# Sequence changes in an antibody Fv against a DUF2703 protein

The target is a DUF2703 domain-containing protein from the TACK group.

Target sequence: MSAKVSVYYTPECPADEFLKELRETLSEAGISCEIEEIVLASDDEAVEHKVLGVPTVRINGVDVDPNFEDKGIYRAACTRLYKWKGAVYSFPPKEMILEALKRLGVRK

Starting Fv, with the heavy chain (HC) and light chain (LC) each numbered sequentially: VH: QVQLQESGPGLVKPSQTLSLTCSFSGFSLSFSRAGVGWIRQPSGKGLEWLAHIYGNGYKYYNPSLKSRLTISKDTSKNQVSLKITSVTAADTAVYFCARQKNNLNYYDSWGQGTLVTVSS VL: DIQMTQSTSSLSASVGDRVTITCRASQSILEHLNWYQQKPGKAVKLLIYWYDVLESGVPSRFSGSGSGTDYTLTISSLQQEDFATYFCQQGDLRPWTFGQGTKLEIK

A model of the two together, with the target as the first chain:
Amino acid sequence: MSAKVSVYYTPECPADEFLKELRETLSEAGISCEIEEIVLASDDEAVEHKVLGVPTVRINGVDVDPNFEDKGIYRAACTRLYKWKGAVYSFPPKEMILEALKRLGVRK
Amino acid sequence: QVQLQESGPGLVKPSQTLSLTCSFSGFSLSFSRAGVGWIRQPSGKGLEWLAHIYGNGYKYYNPSLKSRLTISKDTSKNQVSLKITSVTAADTAVYFCARQKNNLNYYDSWGQGTLVTVSS
Amino acid sequence: DIQMTQSTSSLSASVGDRVTITCRASQSILEHLNWYQQKPGKAVKLLIYWYDVLESGVPSRFSGSGSGTDYTLTISSLQQEDFATYFCQQGDLRPWTFGQGTKLEIK
């Protein structure tokens, strides 16, 4: 039940409400971990972290979106959206995170 | 039900400051990812995005107009305001306010717009 | 700024026609393309977001398609209430920008 969870964002895509929801989701899944918050200040930092836009959420370095495709365009821009079961979200929905925990072997 | 309504002066003289207010219901800017934007449309022309404010107070301006624009909010009154300084005839347009929910990059609810004419 | 071009400013069509409206971006917008409908005296309506997702309450005769720089709005069987001006908008990079509009008129 050990995981490293990382959230990349900028002030333009505030993550305070999502982080609260994420902590609840991790607790429900039996995961006790610190969430690493990375606030990007520049496109150079996005290149360094290979972030295709914010918000980005990773579990053990792997993007939570199972359909994620690294297209090689890295930016600290608030342009990343999530499509899940016919709906669009500005942050990964709870079910996507729970499925990612399962897929990555963190949750049984 | 989400509703937005713009209010403005109707007529403004050149060089003055244009002040607009968006009053809304059915949502709140206490949610940090909610937002309100301003868009204008000169007669017979396209739409021009002006500015946006989020519930957490972060603001974005169209760079071509940034020095003249100020956006602000009053969360308790469900209002967002836009000021445009030093207006000219080029600022004559219908002004819309619109809601963005959950930091999604589109406006899902719009006001009807208010006409502002800049004339001597 | 990302320029959005709707090459046709006006279209004439009849009720029942299949209509397509095109929109081109000056660079890839990663499918962050939205479509709006505007009628005189009415609030602007969101029709489609993220290039092909229908907004709630929008009739299924509306559809979106495209990728990269090229996008299309399709109305499969035009109805009387569909005569309006249609705008595309990119939501990829600020400032968000709109196409100049395509006015759909009754033939």

The structures and the effect of each sequence change are inferred by computation, not measured.

## Trial 1: LC Y49W

When introduced into the starting design, our first reference, LC Y49W has essentially no effect on predicted binding. Tyrosine and tryptophan both rest against target V88 from this framework position, so the larger ring finds no new partner. The reference keeps its tyrosine.

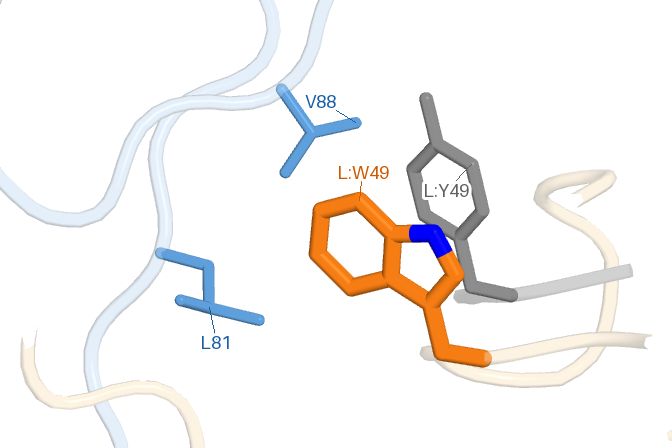
LC Y49W beside target L81 and V88, with the old side chain gray, the new one orange and target residues blue. Throughout, dashed lines are the polar contacts of just the one model drawn; the text counts only contacts that most of the models share.

## Trial 2: LC W50K and LC D92R

Predicted binding after LC W50K and LC D92R is greatly reduced. In the reference, LC W50 in CDR-L2 lies against target L81, Y82, K83 and V88, while LC D92 in CDR-L3 forms a salt bridge with target R75. The variant cannot be placed reliably on the target. Loss of the ring and repulsion from target K83 and R75 are both plausible causes, and neither change is kept.

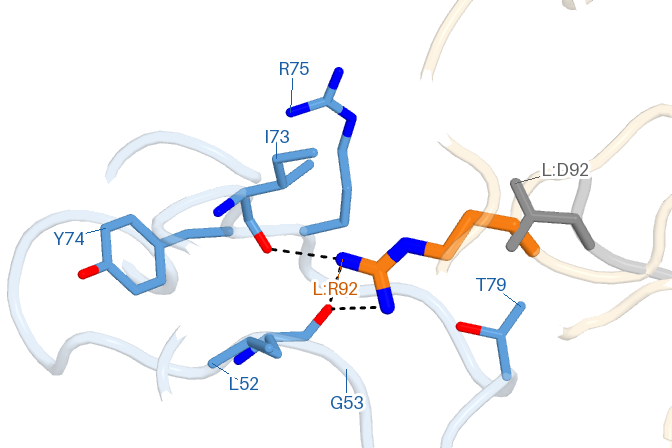
LC D92R with target L52, I73, R75 and T79.

## Trial 3: LC G91H and LC D92Q

In a word, the prediction for LC G91H with LC D92Q is neutral. Both new CDR-L3 side chains only graze the target, and the salt bridge to target R75 disappears. Contacts elsewhere may compensate: HC N105 gains a hydrogen bond to the backbone of target C78, and LC L30 meets target I73. The reference stands.

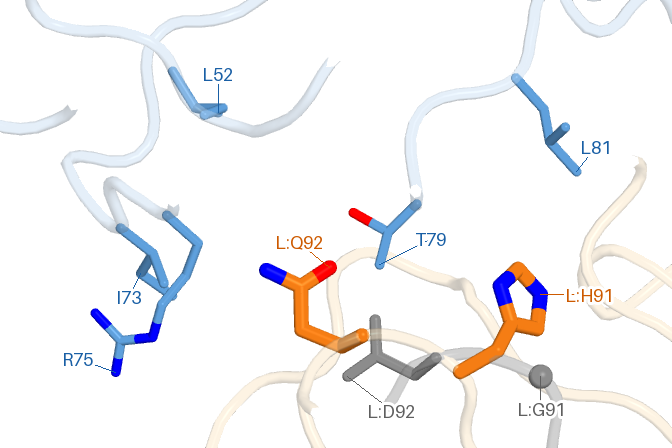
LC G91H and LC D92Q with target L52, I73, R75, T79 and L81.

## Trial 4: HC N103G and LC S28M

The pair under evaluation is HC N103G with LC S28M, and the result is a tighter predicted binder than the reference. The CDR-H3 asparagine only brushes target E12, C13, C78, L81 and S90, and glycine keeps light contact with L81 and S90. In CDR-L1, methionine reaches target I73, where serine has no steady partner. Relief of crowding, added hydrophobic contact or both could explain the gain. This variant becomes the reference.

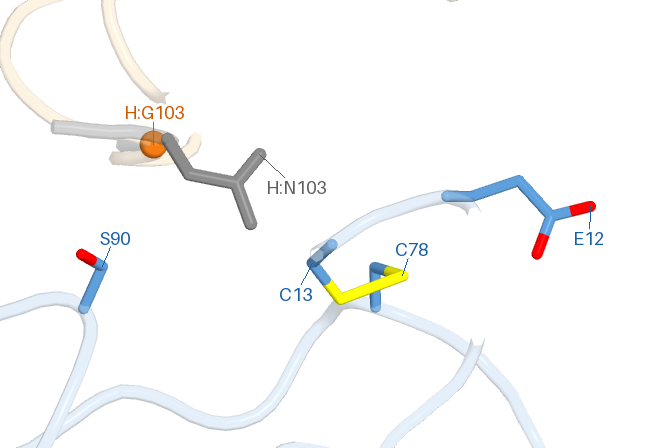
HC N103G with target E12, C13, C78 and S90.

## Trial 5: LC G91S

Applied to the reference, LC G91S is predicted to be binding-neutral. Serine, like glycine, makes only marginal contact with target T79. Elsewhere, HC S32 gains contact with target E17 while HC L104 loses target L81, with no evident net benefit. The change is not carried forward.

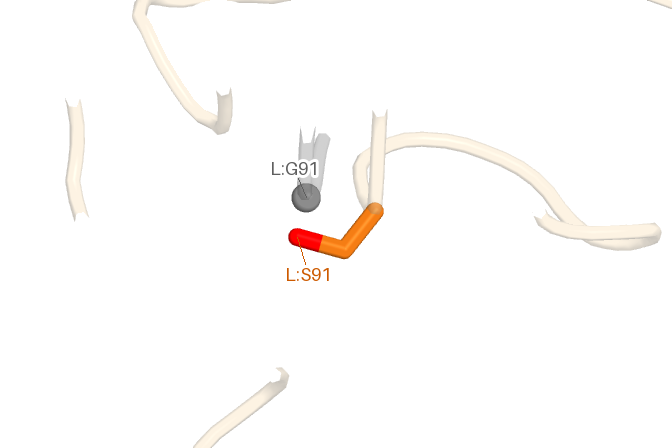
LC G91S, with no target residue near enough to be drawn.

## Trial 6: HC L104F

The computed binding outlook for HC L104F is positive. Leucine at this CDR-H3 position sits against target L81 and S90, and phenylalanine keeps both while extending to V88. LC V53 also gains contact with target V88, and LC D92 with target R75. The broad aromatic ring probably covers this largely nonpolar patch more fully, and it joins the reference.

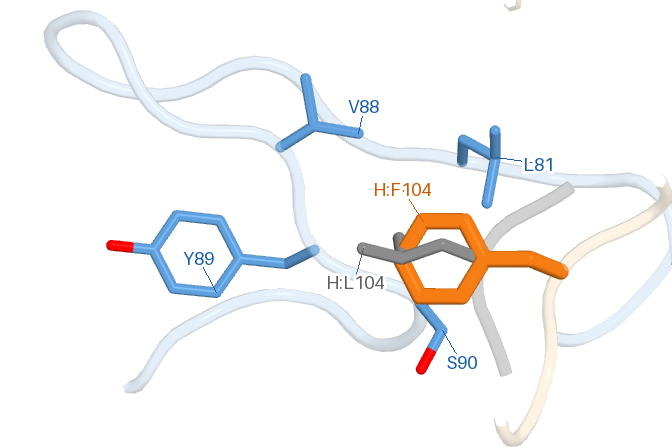
HC L104F with target L81, V88, Y89 and S90.

## Trial 7: HC R33K and LC E31D

When introduced together, HC R33K and LC E31D are predicted to impair binding. The CDR-H1 arginine lies along target C13, P14 and F91, whereas lysine keeps only P14 and adds a salt bridge to E17. In CDR-L1, either acid pairs with target K71. HC Y58 also loses target E12. Since both charges are conserved, lost packing is a reasonable explanation. The pair is dropped.

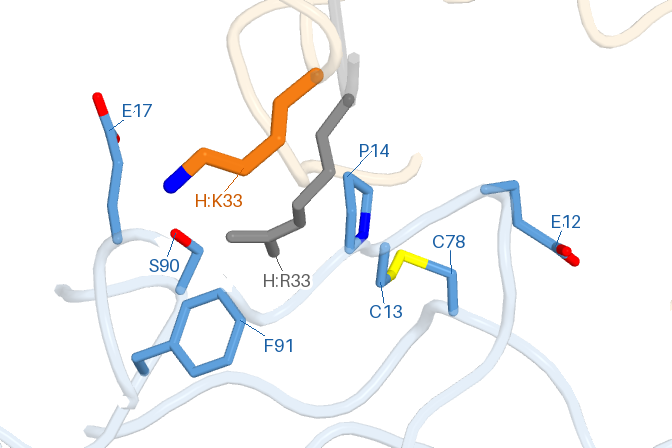
HC R33K with target C13, P14, E17 and F91.

## Trial 8: HC Y58L and HC N105T

Modelled binding after HC Y58L and HC N105T is about unchanged. Leucine preserves the CDR-H2 contacts with target P11 and E12, and threonine in CDR-H3 settles against target T79. A hydrogen bond to target E12 passes from HC Y60 to HC Y54. These look like even exchanges, and the reference stays as it is.

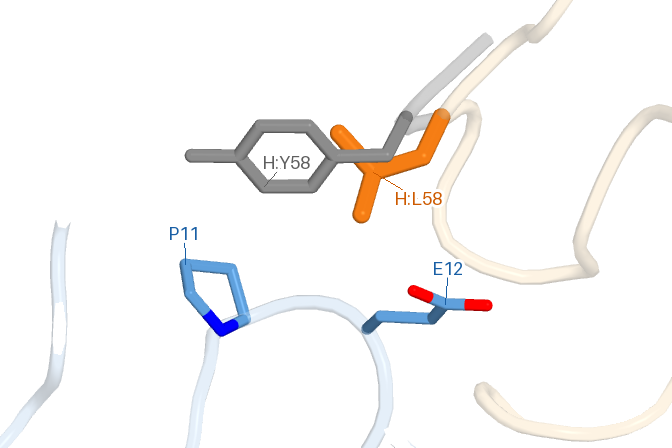
HC Y58L beside target P11 and E12.

## Trial 9: HC Y54N and LC L93M

Summed up in a word, the prediction for HC Y54N with LC L93M is better. Asparagine in CDR-H2 makes less contact with target E12 than tyrosine does, but nearby HC N56 gains a hydrogen bond to that residue's backbone. In CDR-L3, methionine rests on target R75 just as leucine does. The smaller asparagine may let its loop settle, although the two changes are not tested separately. Both enter the reference.

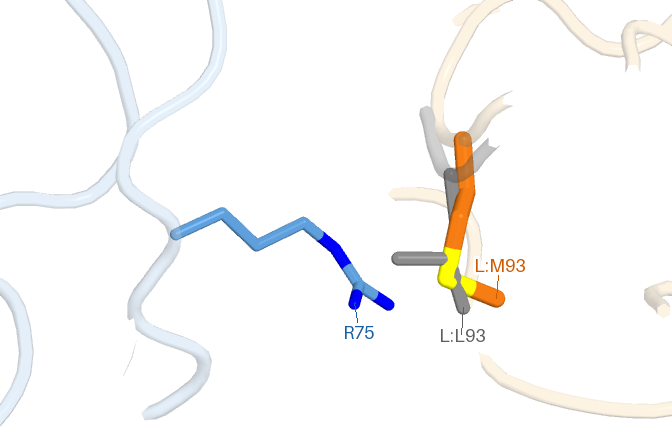
LC L93M beside target R75.

## Trial 10: HC N102Q and HC F104S

Here HC N102Q and HC F104S are evaluated, and the predicted binder is far looser than the reference. Glutamine loses the backbone hydrogen bond between HC N102 and target S90. Serine gives up the ring's packing on target L81, V88, Y89 and S90, leaving a faint touch on L81. CDR-H3 thus appears to lose polar and nonpolar anchors at once. Neither change is kept.

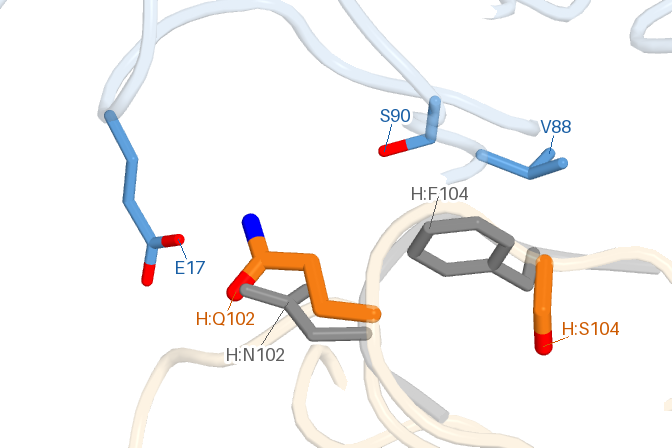
HC N102Q and HC F104S with target E17, V88 and S90, the old binder overlaid on the new pose.

## Trial 11: HC G103H and LC V53I

Applied to the reference, HC G103H with LC V53I disfavors predicted binding. Histidine presses against target C13, C78, S90 and F91, while the CDR-L2 isoleucine makes weaker contact with target V88 than valine does. Salt bridges appear at target E12 and E17, but hydrogen bonds from HC R33 to target S90 and from HC N56 to target E12 vanish. The new contacts seem not to repay those displaced, and the reference stands.

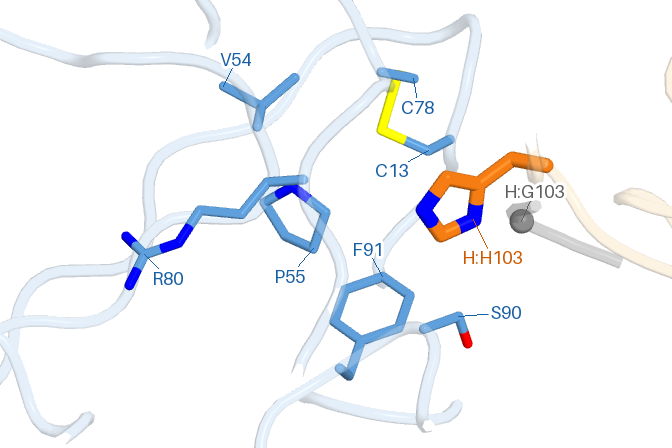
HC G103H with target C13, C78, S90 and F91.

## Trial 12: HC G103E

The computed binding outlook for HC G103E is strongly negative. Glutamate only skims target C13, C78, S90 and F91. HC R33 and HC N102 lose hydrogen bonds to target S90, and HC N56 loses its bond to target E12. The carboxylate probably sits in a confined site without a countercharge, unsettling its neighbors. Glycine stays.

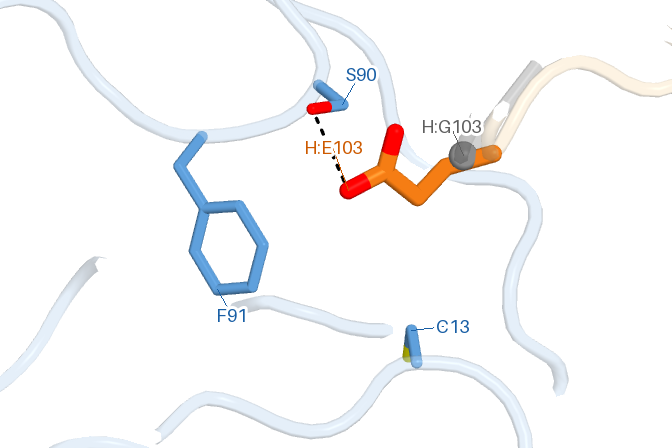
HC G103E with target C13, S90 and F91.

## Trial 13: HC R33Y and HC F104L

When introduced into the reference, HC R33Y and HC F104L are expected to impair binding severely. Tyrosine meets target F91 but lacks the arginine's packing on C13 and P14 and its hydrogen bonds to S90. Leucine retains only target L81 from the ring's patch. Trial 6 suggests that the return to leucine explains part of the loss, and tyrosine may add to it. Both are discarded.

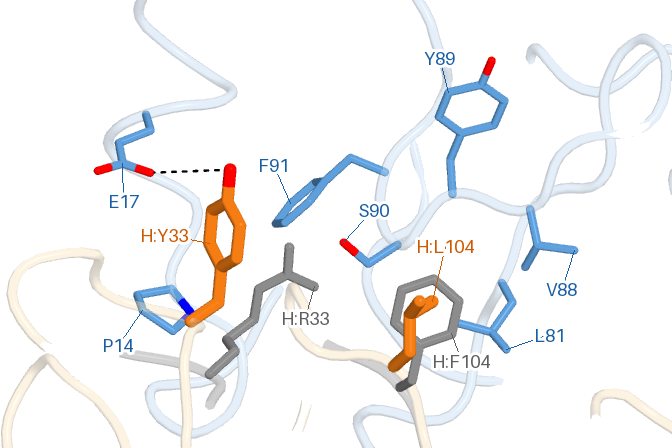
HC R33Y and HC F104L with target P14, L81, V88, Y89, S90 and F91.

## Trial 14: HC N105G and LC G91A

Predicted binding after HC N105G and LC G91A is sharply reduced. Glycine loses the asparagine's light contacts with target T79 and L81, while alanine still just grazes T79. HC F104 acquires contacts with target C78, T79 and R80, and HC R33 and HC N56 lose hydrogen bonds. Since LC position 91 tolerates larger residues in trials 3 and 5, a CDR-H3 loop reshaped by the extra glycine is the likelier cause, though unproven. The reference is retained.

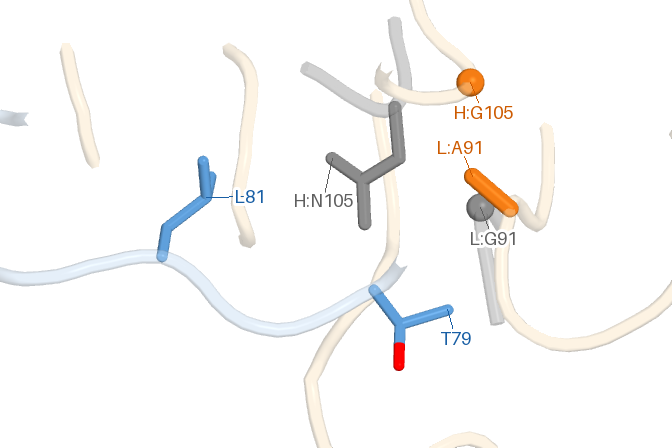
HC N105G and LC G91A beside target T79 and L81.

## Trial 15: LC L30Y and LC W50D

Put briefly, the prediction for LC L30Y with LC W50D is much worse. In the reference, LC L30 in CDR-L1 nestles among target L52, K71 and I73, and LC W50 covers the patch around target L81 and V88. No dependable bound arrangement emerges for the variant, so its contacts cannot be read. As in trial 2, losing the tryptophan is a suspected cause, but a second change accompanies it. Neither is kept.

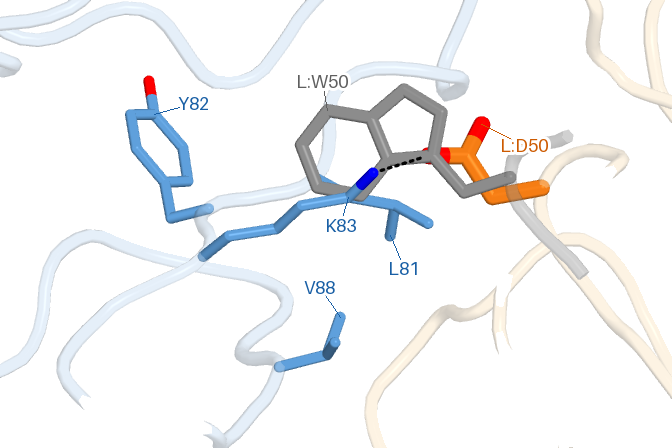
LC W50D with target L81, Y82, K83 and V88.

## Trial 16: LC E31Q and LC D52V

The changes under evaluation are LC E31Q and LC D52V, and the modelled binder is much looser than the reference. Glutamine replaces the salt bridge to target K71 with a hydrogen bond. Valine in CDR-L2 loses the salt bridge to target K83 and finds no stable partner. Charge pairing with these lysines therefore seems important, although their separate shares are unknown. Both acids stay.

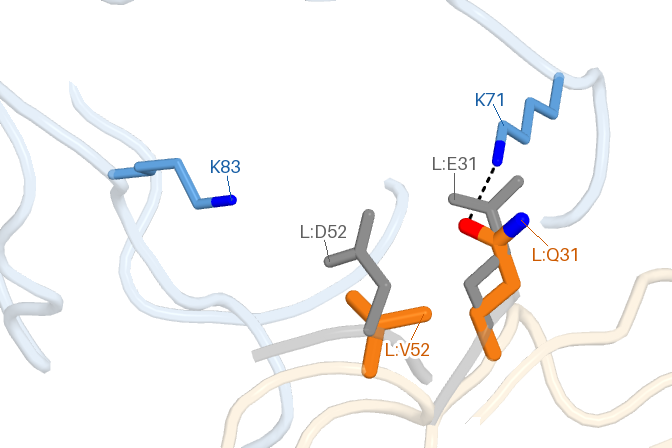
LC E31Q and LC D52V with target K71 and K83.

## Trial 17: HC G103W

Applied to the reference, HC G103W is predicted to disfavor binding. Tryptophan lies against target C13, P14, S90 and F91, but HC R33 loses target C13 and HC N102 loses its backbone hydrogen bond to target S90. Bulk here again appears to disturb the neighbors, with the ring's packing perhaps making it less costly than glutamate. The reference keeps glycine.

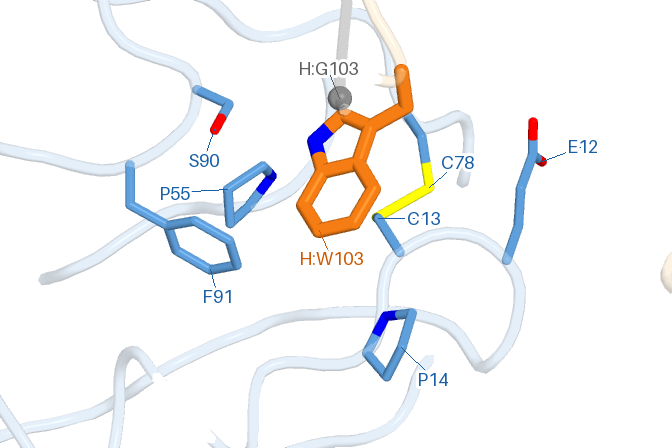
HC G103W with target C13, P14, S90 and F91.

## Trial 18: HC R33G and LC M28S

The computed binding outlook for HC R33G with LC M28S is negative. Glycine merely brushes target E12 and P14, forfeiting the arginine's packing and its hydrogen bonds to target S90. Serine trades contact with target I73 for a backbone hydrogen bond to R75. HC F104 also loses target V88. Either change could contribute, and neither is carried forward.

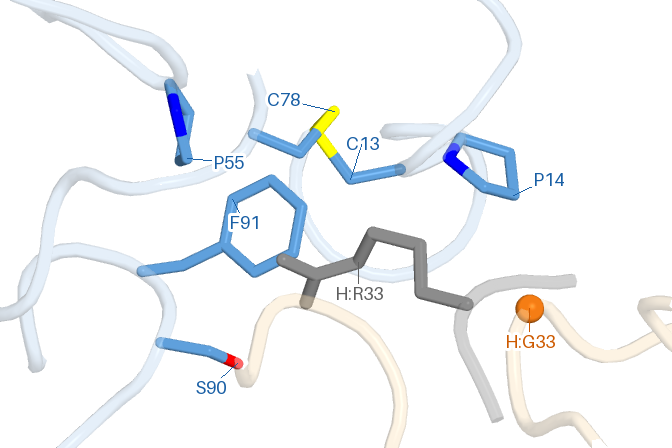
HC R33G with target C13, P14, S90 and F91.

## The resulting design

The best design overall is that of trial 9, which carries HC Y54N, HC N103G, HC L104F, LC S28M and LC L93M. Its predicted binding is far better than that of the start, and its interface is modelled with moderate confidence.

Final sequence: VH: QVQLQESGPGLVKPSQTLSLTCSFSGFSLSFSRAGVGWIRQPSGKGLEWLAHINGNGYKYYNPSLKSRLTISKDTSKNQVSLKITSVTAADTAVYFCARQKNGFNYYDSWGQGTLVTVSS VL: DIQMTQSTSSLSASVGDRVTITCRASQMILEHLNWYQQKPGKAVKLLIYWYDVLESGVPSRFSGSGSGTDYTLTISSLQQEDFATYFCQQGDMRPWTFGQGTKLEIK

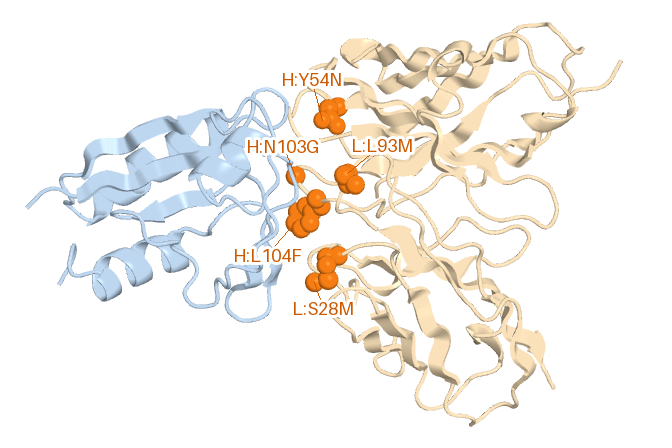
The whole final complex, with the target pale blue, the binder pale orange and side chains that differ from the start as orange spheres.

## What this target wants from a binder

The predictions favor aromatic side chains over target L81 and V88, supplied by HC F104 and LC W50. The advantage of phenylalanine over leucine is shown in isolation, whereas the case for tryptophan rests on paired changes. Nonpolar LC M28 and LC L30 cover a second patch around target I73.

Near target C13, P14 and S90, the favored arrangement is arginine at HC 33, asparagine at HC 102 and glycine at HC 103, which appears to leave room for the other two to hydrogen-bond with S90. HC N56 adds a bond to the backbone of target E12. Acids at LC 31 and LC 52 are favored opposite target K71 and K83, while the salt bridge from LC D92 to target R75 looks more dispensable.

The predictions argue against bulky or acidic residues at HC 103, even when they add contacts. With less certainty, because the changes come in pairs, they also argue against replacing HC R33, placing a charge at LC 50, neutralizing both lysine-facing acids and introducing glycine at HC 105.